# Editing a minibinder against a RiboL-PSP-HEPN protein

A phenylalanine sits in the middle of a helical face of our target, a RiboL-PSP-HEPN domain-containing protein from Flavobacteriales, with a glutamine one turn away. A 72-residue minibinder lays its first and third helices across this face. All structures here are computed, so read every effect on binding as a prediction, not a measurement.

Target sequence: MHSFSELILRSSAFLQNTLEEIENKILKELETSGATNHVKNLQMINLQKTFFFIGVFSYYEALLQERLECKNGFEETKNILKENNENELLENFIELQLIVNVLKHGKGRSYDQLFEKSDRKINIKIKAIDEAFFDEGNIDEISSLIEVNNEFIEQSIKIINDVSFKIQKYRSDIFI

Starting binder: SLALIFAMAMASFSMIAFLANPSNYDFAKSTLEYLLDFAKKNGDDDDDKDDYDFVERFLKFQLKFLDDYEKQ

Co-folded model of the target and the binder:
């Protein structure tokens, strides 16, 4: 049986291992190239992690929408969690949505909510606007406000898979 | 949509291939250029608009990264 949960666990592991190998190669070659090229390469590796997760999250929304036969997959999912008193998982999923919104859009309401949140559950490095600004010349609205790491990817995939498990528990005719 | 997911996977694969081995420059550049054109032409779907806008910006950034590499 091939589930979305199994797919994203395996693809995440493959991605993390592959990027680690590439990063190690770049660090080894650092002495033969300028520091600017090294920094840009490491930034691009980190952006692949961001791009991977946004792809996973976007597909998950479409998958939920198809399987739940609804107009908005994430809204229906949150309703299911709320109706069944899955309040902690619901809060984690909402925080994950805020993070993805910042990764896509940069500054805005989601960033303000996330930056001012004193009890964040998901491991991210979120930068103040003036801190992120010094790194301009790159994508300043999607990559410079939040730095993601392997722990973020692992926590976020666990949240998705926990959500999928609960949906299948409460809607037992649905396979994700 | 599935087409968007495939485009994102191919974009990531192409850049990773280049980062692993710069001899993949022509492959990566051609693939990213194709995907940028795809994202621009298909970005009118309101359900996917945020994702298409992000993918377009990311592809442009990746292509600029490759252009900077070529010029050094």
């Amino acid at each position: 049986m091939h589930s979305f949960s199994e797919l994203i666990l395996r693809s995440s592991a493959f991605l993390q291992n592959t990027l680690e190998e590439i990063e190690n190669k770049i660090l080894k070659e650092l002495e033969t190239s300028g520091a600017t090229n090294h920094v840009k390469n490491l930034q691009m590796i980190n952006l692949q992690k961001t791009f991977f997760f946004i792809g996973v999250f976007s597909y998950y929304e479409a998958l939920l929408q198809e399987r739940l036969e609804c107009k908005n997959g994430f809204e229906e999912t949150k309703n299911i969690l709320k109706e069944n008193n899955e309040n902690e998982l619901l809060e984690n999923f909402i925080e994950l949505q805020l993070i993805v919104n910042v990764l896509k859009h940069g500054k805005g309401r989601s960033y303000d909510q996330l930056f001012e949140k004193s009890d964040r559950k998901i491991n991210i490095k979120i930068k103040a606007i003036d801190e992120a600004f010094f790194d301009e010349g790159n994508i300043d609205e999607i990559s410079s406000l939040i730095e993601v790491n392997n722990e973020f990817i692992e926590q976020s995939i666990k949240i998705i898979n926990d959500v999928s498990f609960k949906i299948q528990k409460y809607r037992s005719d649905i396979f994700i | 949509s599935l087409a968007l997911i495939f485009a994102m996977a191919m974009a990531s694969f192409s850049m990773i291939a280049f980062l692993a081995n710069p001899s993949n420059y022509d492959f990566a550049k051609s693939t990213l250029e194709y995907l940028l054109d795809f994202a621009k032409k298909n970005g009118d779907d309101d359900d996917d608009k945020d994702d298409y806008d992000f993918v377009e910006r990311f592809l442009k950034f990746q292509l600029k990264f490759l252009d900077d590499y070529e010029k050094q």

That phenylalanine is target F51, and the glutamine is target Q48. Each candidate edits the incumbent, the best binder so far, and is compared with it. Edits are carried forward only when a candidate takes its place.

## I16→M, A20→I, D50→E and F61→H

Do these edits bring about stronger binding than the starting design's? No, predicted binding weakens. Binder M16 trades target Q48 for L15, and H61 keeps target L47 but loses M44 and I139. Binder Q72 also drops its hydrogen bond to target N37, while positions 20 and 50 keep their partners. No single edit can be blamed.

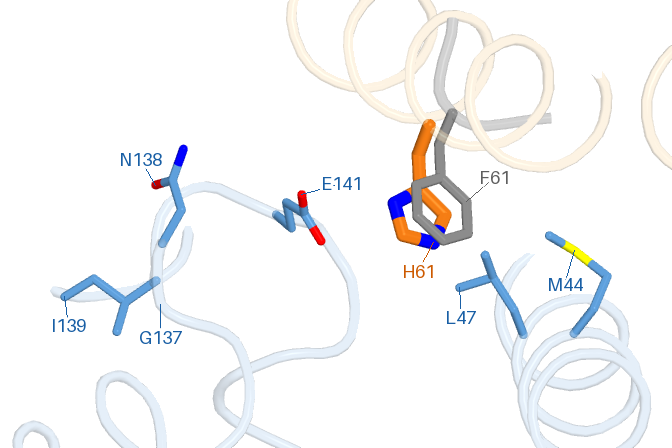
F61→H near target M44, L47 and I139, with the old side chain gray, the new one orange and target residues blue. Throughout, dashed lines are the polar contacts of just the one model drawn; the text goes by what most predictions agree on, which may be fewer bonds.

## L2→D, L19→Y, F54→Y and F65→Y

What impact does this set have on binding? Predicted strength falls sharply, and no reliable complex emerges. The original side chains make nonpolar contacts: binder L2 with target Y59, L19 with target M44 and I45, F54 around target F51, and F65 around target M44. Adding a charge and hydroxyl groups to such surfaces may be costly.

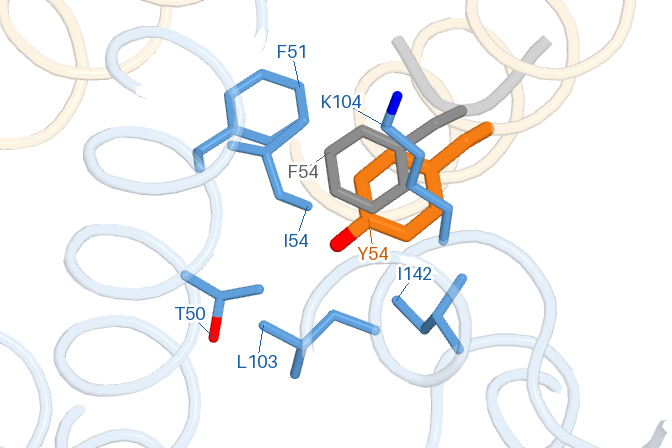
F54→Y near target F51, I54, K104 and I142.

## F61→H

Does this variant outperform the incumbent? No, they are predicted to perform alike. Histidine gives up target M44 and I139 but keeps L47 and reaches I142, which binder F58 now touches too. This edit alone therefore seems not to explain the first candidate's decline.

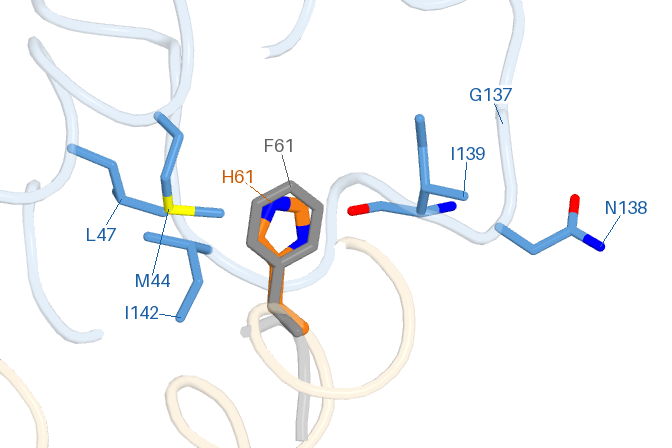
F61→H near target M44, L47, I139 and I142.

## M8→F and Q72→N

Is binding diminished in this variant? No, predicted binding is undiminished, though no better. The new ring covers the same target F51, I54 and G55 as methionine, and the shorter amide still hydrogen-bonds to target N37. Binder L2 slips off target Y59, with no evident net cost.

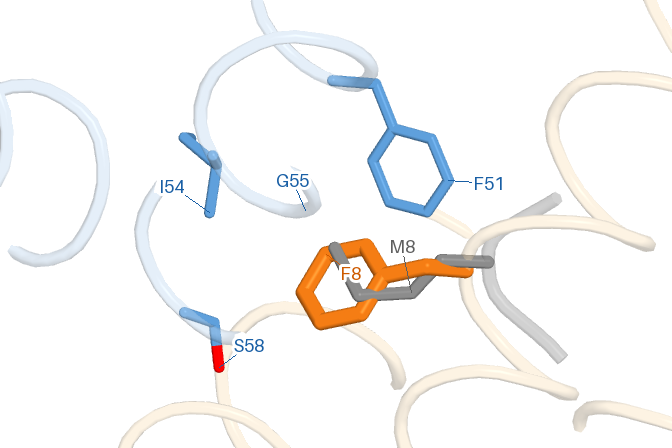
M8→F near target F51, I54 and G55.

## I16→L and L19→Q

Before ordering this pair, should you expect it to hurt binding? Yes, predicted binding suffers badly, leaving the binder's placement uncertain. Binder I16 ordinarily rests on target L19 and Q48, and binder L19 on target M44 and I45. A polar amide on that greasy patch is a plausible cause, though the leucine could contribute.

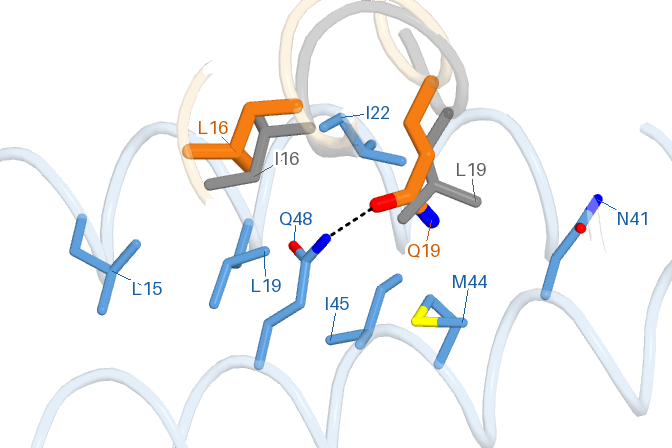
L19→Q and I16→L near target L19, M44, I45 and Q48.

## I16→A, Q62→L, F65→I and Q72→N

Is this candidate a stronger or weaker binder than the incumbent? Much weaker in the model, which finds no convincing docking. Leucine cannot supply binder Q62's hydrogen bond to target Q48, and smaller side chains at 16 and 65 offer less surface to target L19 and M44. Any of these could matter.

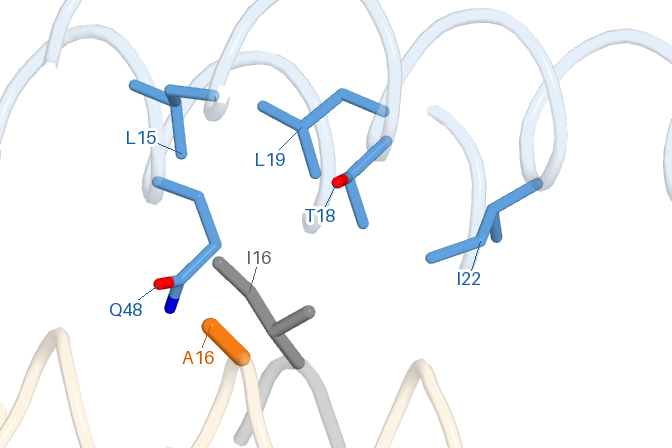
I16→A near target L15, L19 and Q48.

## D68→E

Does lengthening this acid strengthen binding? No, predicted binding matches the incumbent's. Aspartate only grazes target K40, whereas glutamate forms a salt bridge with it. Meanwhile, binder A20 loses its backbone hydrogen bond to target K25. Exposed charge pairs often add little, because water already stabilizes both partners.

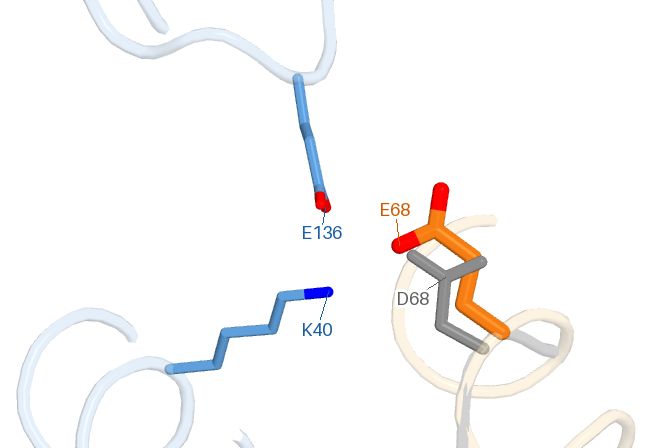
D68→E near target K40 and E136.

## R57→K, F58→I, F65→L and D68→Q

How does binding respond to these edits? Its predicted strength drops steeply, with no dependable binding geometry. The set removes binder rings from target F51 and M44, and replaces the arginine that hydrogen-bonds to the backbone of target K104. Lost aromatic surface may contribute, but the effects cannot be separated.

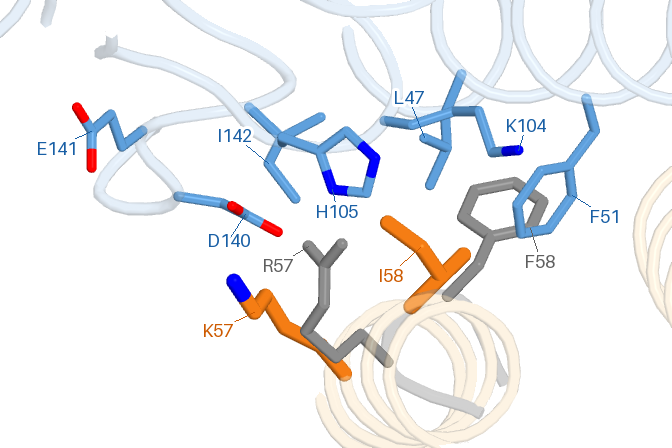
F58→I and R57→K near target L47, F51 and K104.

## S12→N

Does the asparagine variant outperform the incumbent? Yes, it is predicted to, and it becomes the new incumbent. Serine hydrogen-bonds to target Q48. Asparagine keeps that link, adds one to the same residue's backbone, and nestles against target F51 and F52. Its amide apparently fits both the polar and aromatic parts of this spot. Nearby, binder F58 and F61 take over target I142 from F54.

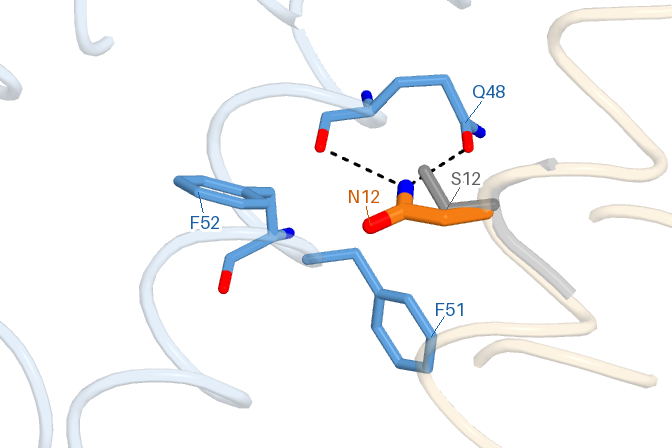
S12→N near target Q48, F51 and F52.

## L19→H and A20→Q

Does this pair diminish binding? Yes, predicted binding is greatly diminished, and the model cannot place the binder with confidence. In the incumbent, binder L19 lies among target I22, N41, M44 and I45, with A20 against target I22. Every candidate so far with a more polar residue at 19 has fared this way, although always with other edits present.

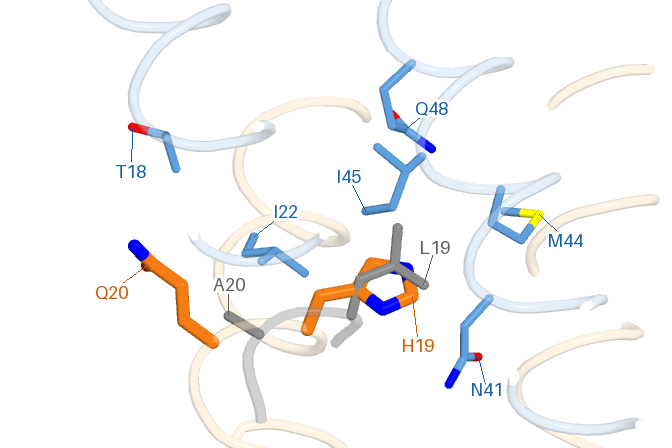
L19→H and A20→Q near target I22, M44 and I45.

## L2→F and F61→I

Would ordering these edits cost you binding? No, they are predicted to help, and both join the incumbent. Binder F2 extends from target Y59 to A62. Binder I61 leaves target M44, L47 and I142 for the loop residues I139 and D140. Binder R57 gains a salt bridge to target D140 and replaces F58 against target I142. The benefit could come from either end of the interface.

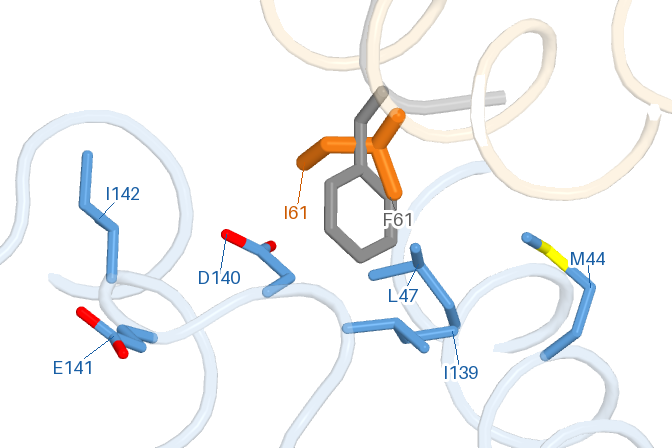
F61→I near target L47, I139, D140 and I142.

## I5→A, A20→K, F54→M and F58→Y

Does this set make a stronger or weaker binder? Stronger, by prediction, so it becomes the incumbent. Binder Y58 keeps target L47 and F51, adds I54 and S143, and hydrogen-bonds to the backbone of target L103. Binder M54 leaves target F51, perhaps making room for the tyrosine.

Binder A5 keeps target Y59 but releases S58, while F2 spreads onto target L63 and E66. Binder K20 still touches target I22. The tyrosine is an appealing explanation, but the credit belongs to the set.

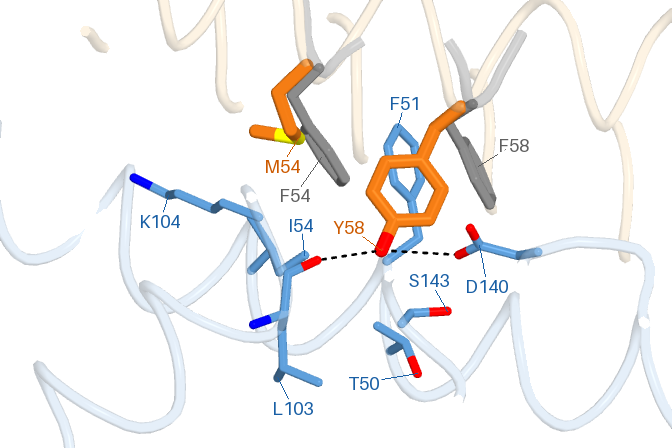
F58→Y and F54→M near target F51, I54, L103 and S143.

## L4→A and F65→Y

Do these edits tighten binding? No, predicted binding weakens. Binder L4 only brushes target S58, and alanine makes no lasting contact. Y65 trades contact with target K40 for a hydrogen bond to N41, and binder Q62 loses target L47. These modest shifts leave the cause unclear.

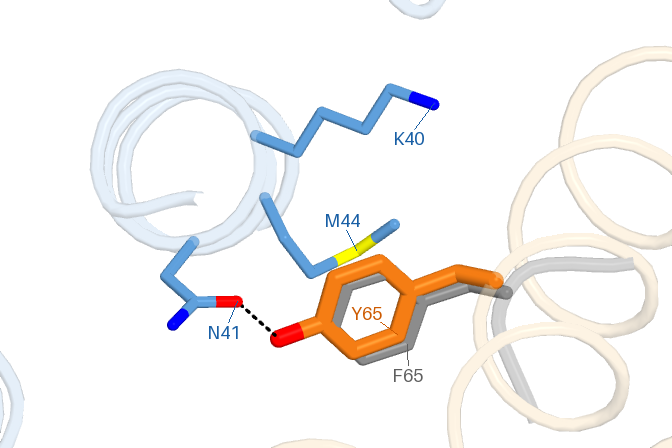
F65→Y near target K40, N41 and M44.

## L19→M and Y58→L

What happens to binding strength here? It is predicted to decrease. Binder M19 preserves the contacts with target I22 and M44, but L58 retains only target F51 and loses the hydrogen bond to L103. That makes position 58 the likelier cause. A new salt bridge from binder K20 to target E21 does not make up the difference.

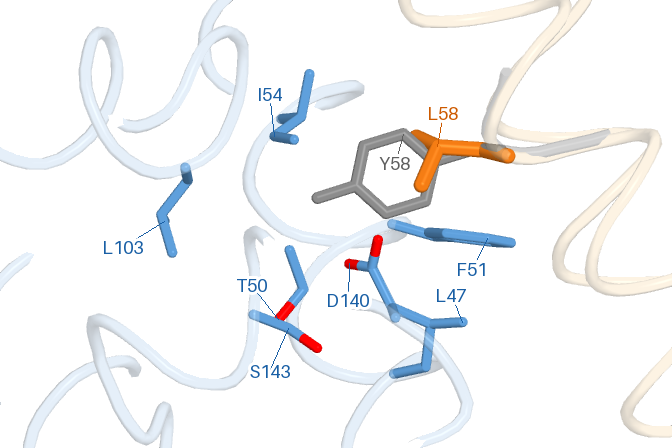
Y58→L near target L47, F51, L103 and S143.

## M8→V

Does valine outperform methionine here? No, their predicted binding is alike. The shorter side chain loses target I54 but still meets F51 and G55. Together with the earlier phenylalanine candidate, this suggests that position 8 accepts hydrophobic residues of varied size.

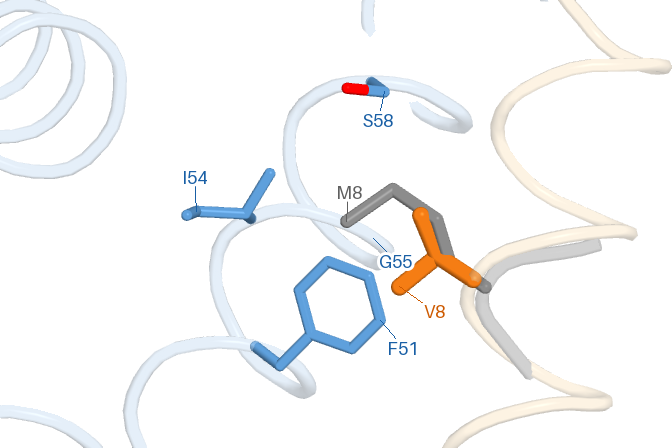
M8→V near target F51, I54 and G55.

## N12→Q and M15→A

Is binding reduced in this candidate? Yes, the predicted loss is large. Binder Q12 keeps target F52 and the hydrogen bond to the backbone of target Q48, but loses the other link to Q48. Binder A15 leaves target M44 and scarcely reaches Q48. Both edits loosen the hold around that glutamine, and either could dominate.

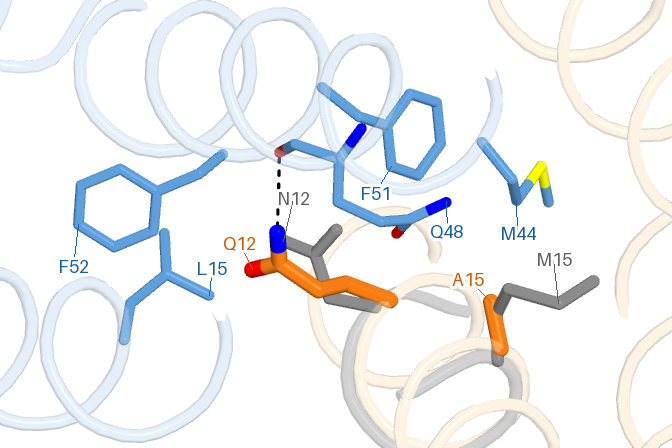
N12→Q and M15→A near target M44, Q48 and F52.

## M15→N

Before it goes on an order sheet, does this edit hurt binding? Yes, predicted binding suffers. Asparagine still touches target M44 and Q48, though binder Q62 loses target L47. A short polar amide probably covers M44 less well than methionine does, and costs more to take out of water.

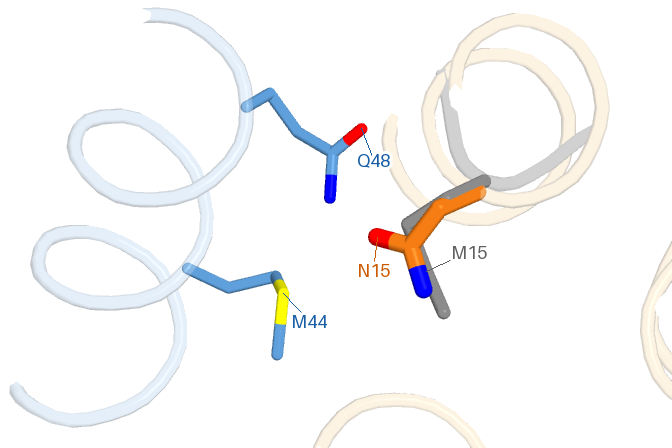
M15→N near target M44 and Q48.

## F65→Y

Is this variant stronger or weaker than the incumbent? Neither, as it is predicted to be about on par. Tyrosine again keeps target M44, releases K40 and hydrogen-bonds to N41. The earlier decline with L4→A therefore points to that alanine, or to the combination.

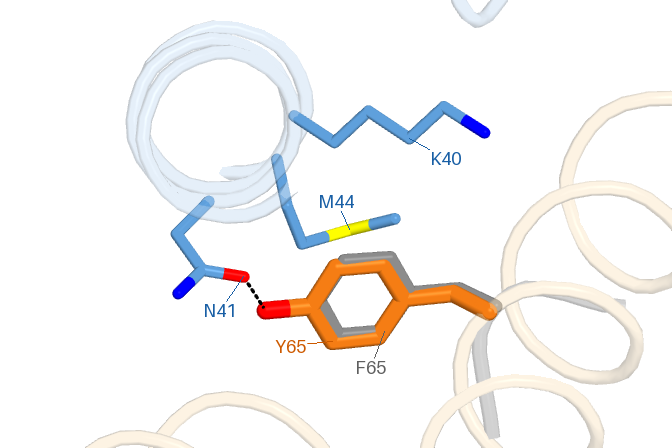
F65→Y near target K40, N41 and M44.

## What the target asks of a binder

The best design overall carries L2→F, I5→A, S12→N, A20→K, F54→M, F58→Y and F61→I. It has a confidently modelled interface and is predicted to bind far better than the start.

Final binder: SFALAFAMAMANFSMIAFLKNPSNYDFAKSTLEYLLDFAKKNGDDDDDKDDYDMVERYLKIQLKFLDDYEKQ

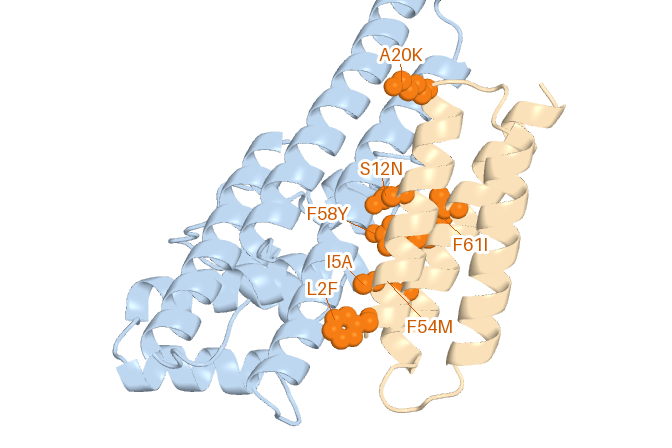
The final complex, with the target pale blue, the binder pale orange and side chains that differ from the start as orange spheres.

The predictions favor a hydrophobic interface with a few well-placed polar groups. Around target Q48, they favor asparagine at binder 12 and methionine at 15, with Q62 retained as a hydrogen-bond partner. Beside target F51, they favor tyrosine at binder 58, whose hydroxyl can reach the backbone of target L103. Target M44 appears to suit a nonpolar residue at binder 19 and an aromatic ring at 65.

At the edges, binder F2 on target Y59 and I61 on the target loop are favored as a pair, with binder R57 bridging to target D140. Position 8 tolerates different hydrophobic shapes, and lengthening the acid at 68 brings no predicted gain.

The predictions argue against a small or polar residue at binder 15. Less directly, since other edits came along, they discourage polar residues at 19, aliphatic replacements at 58 and 65, and trimming L4.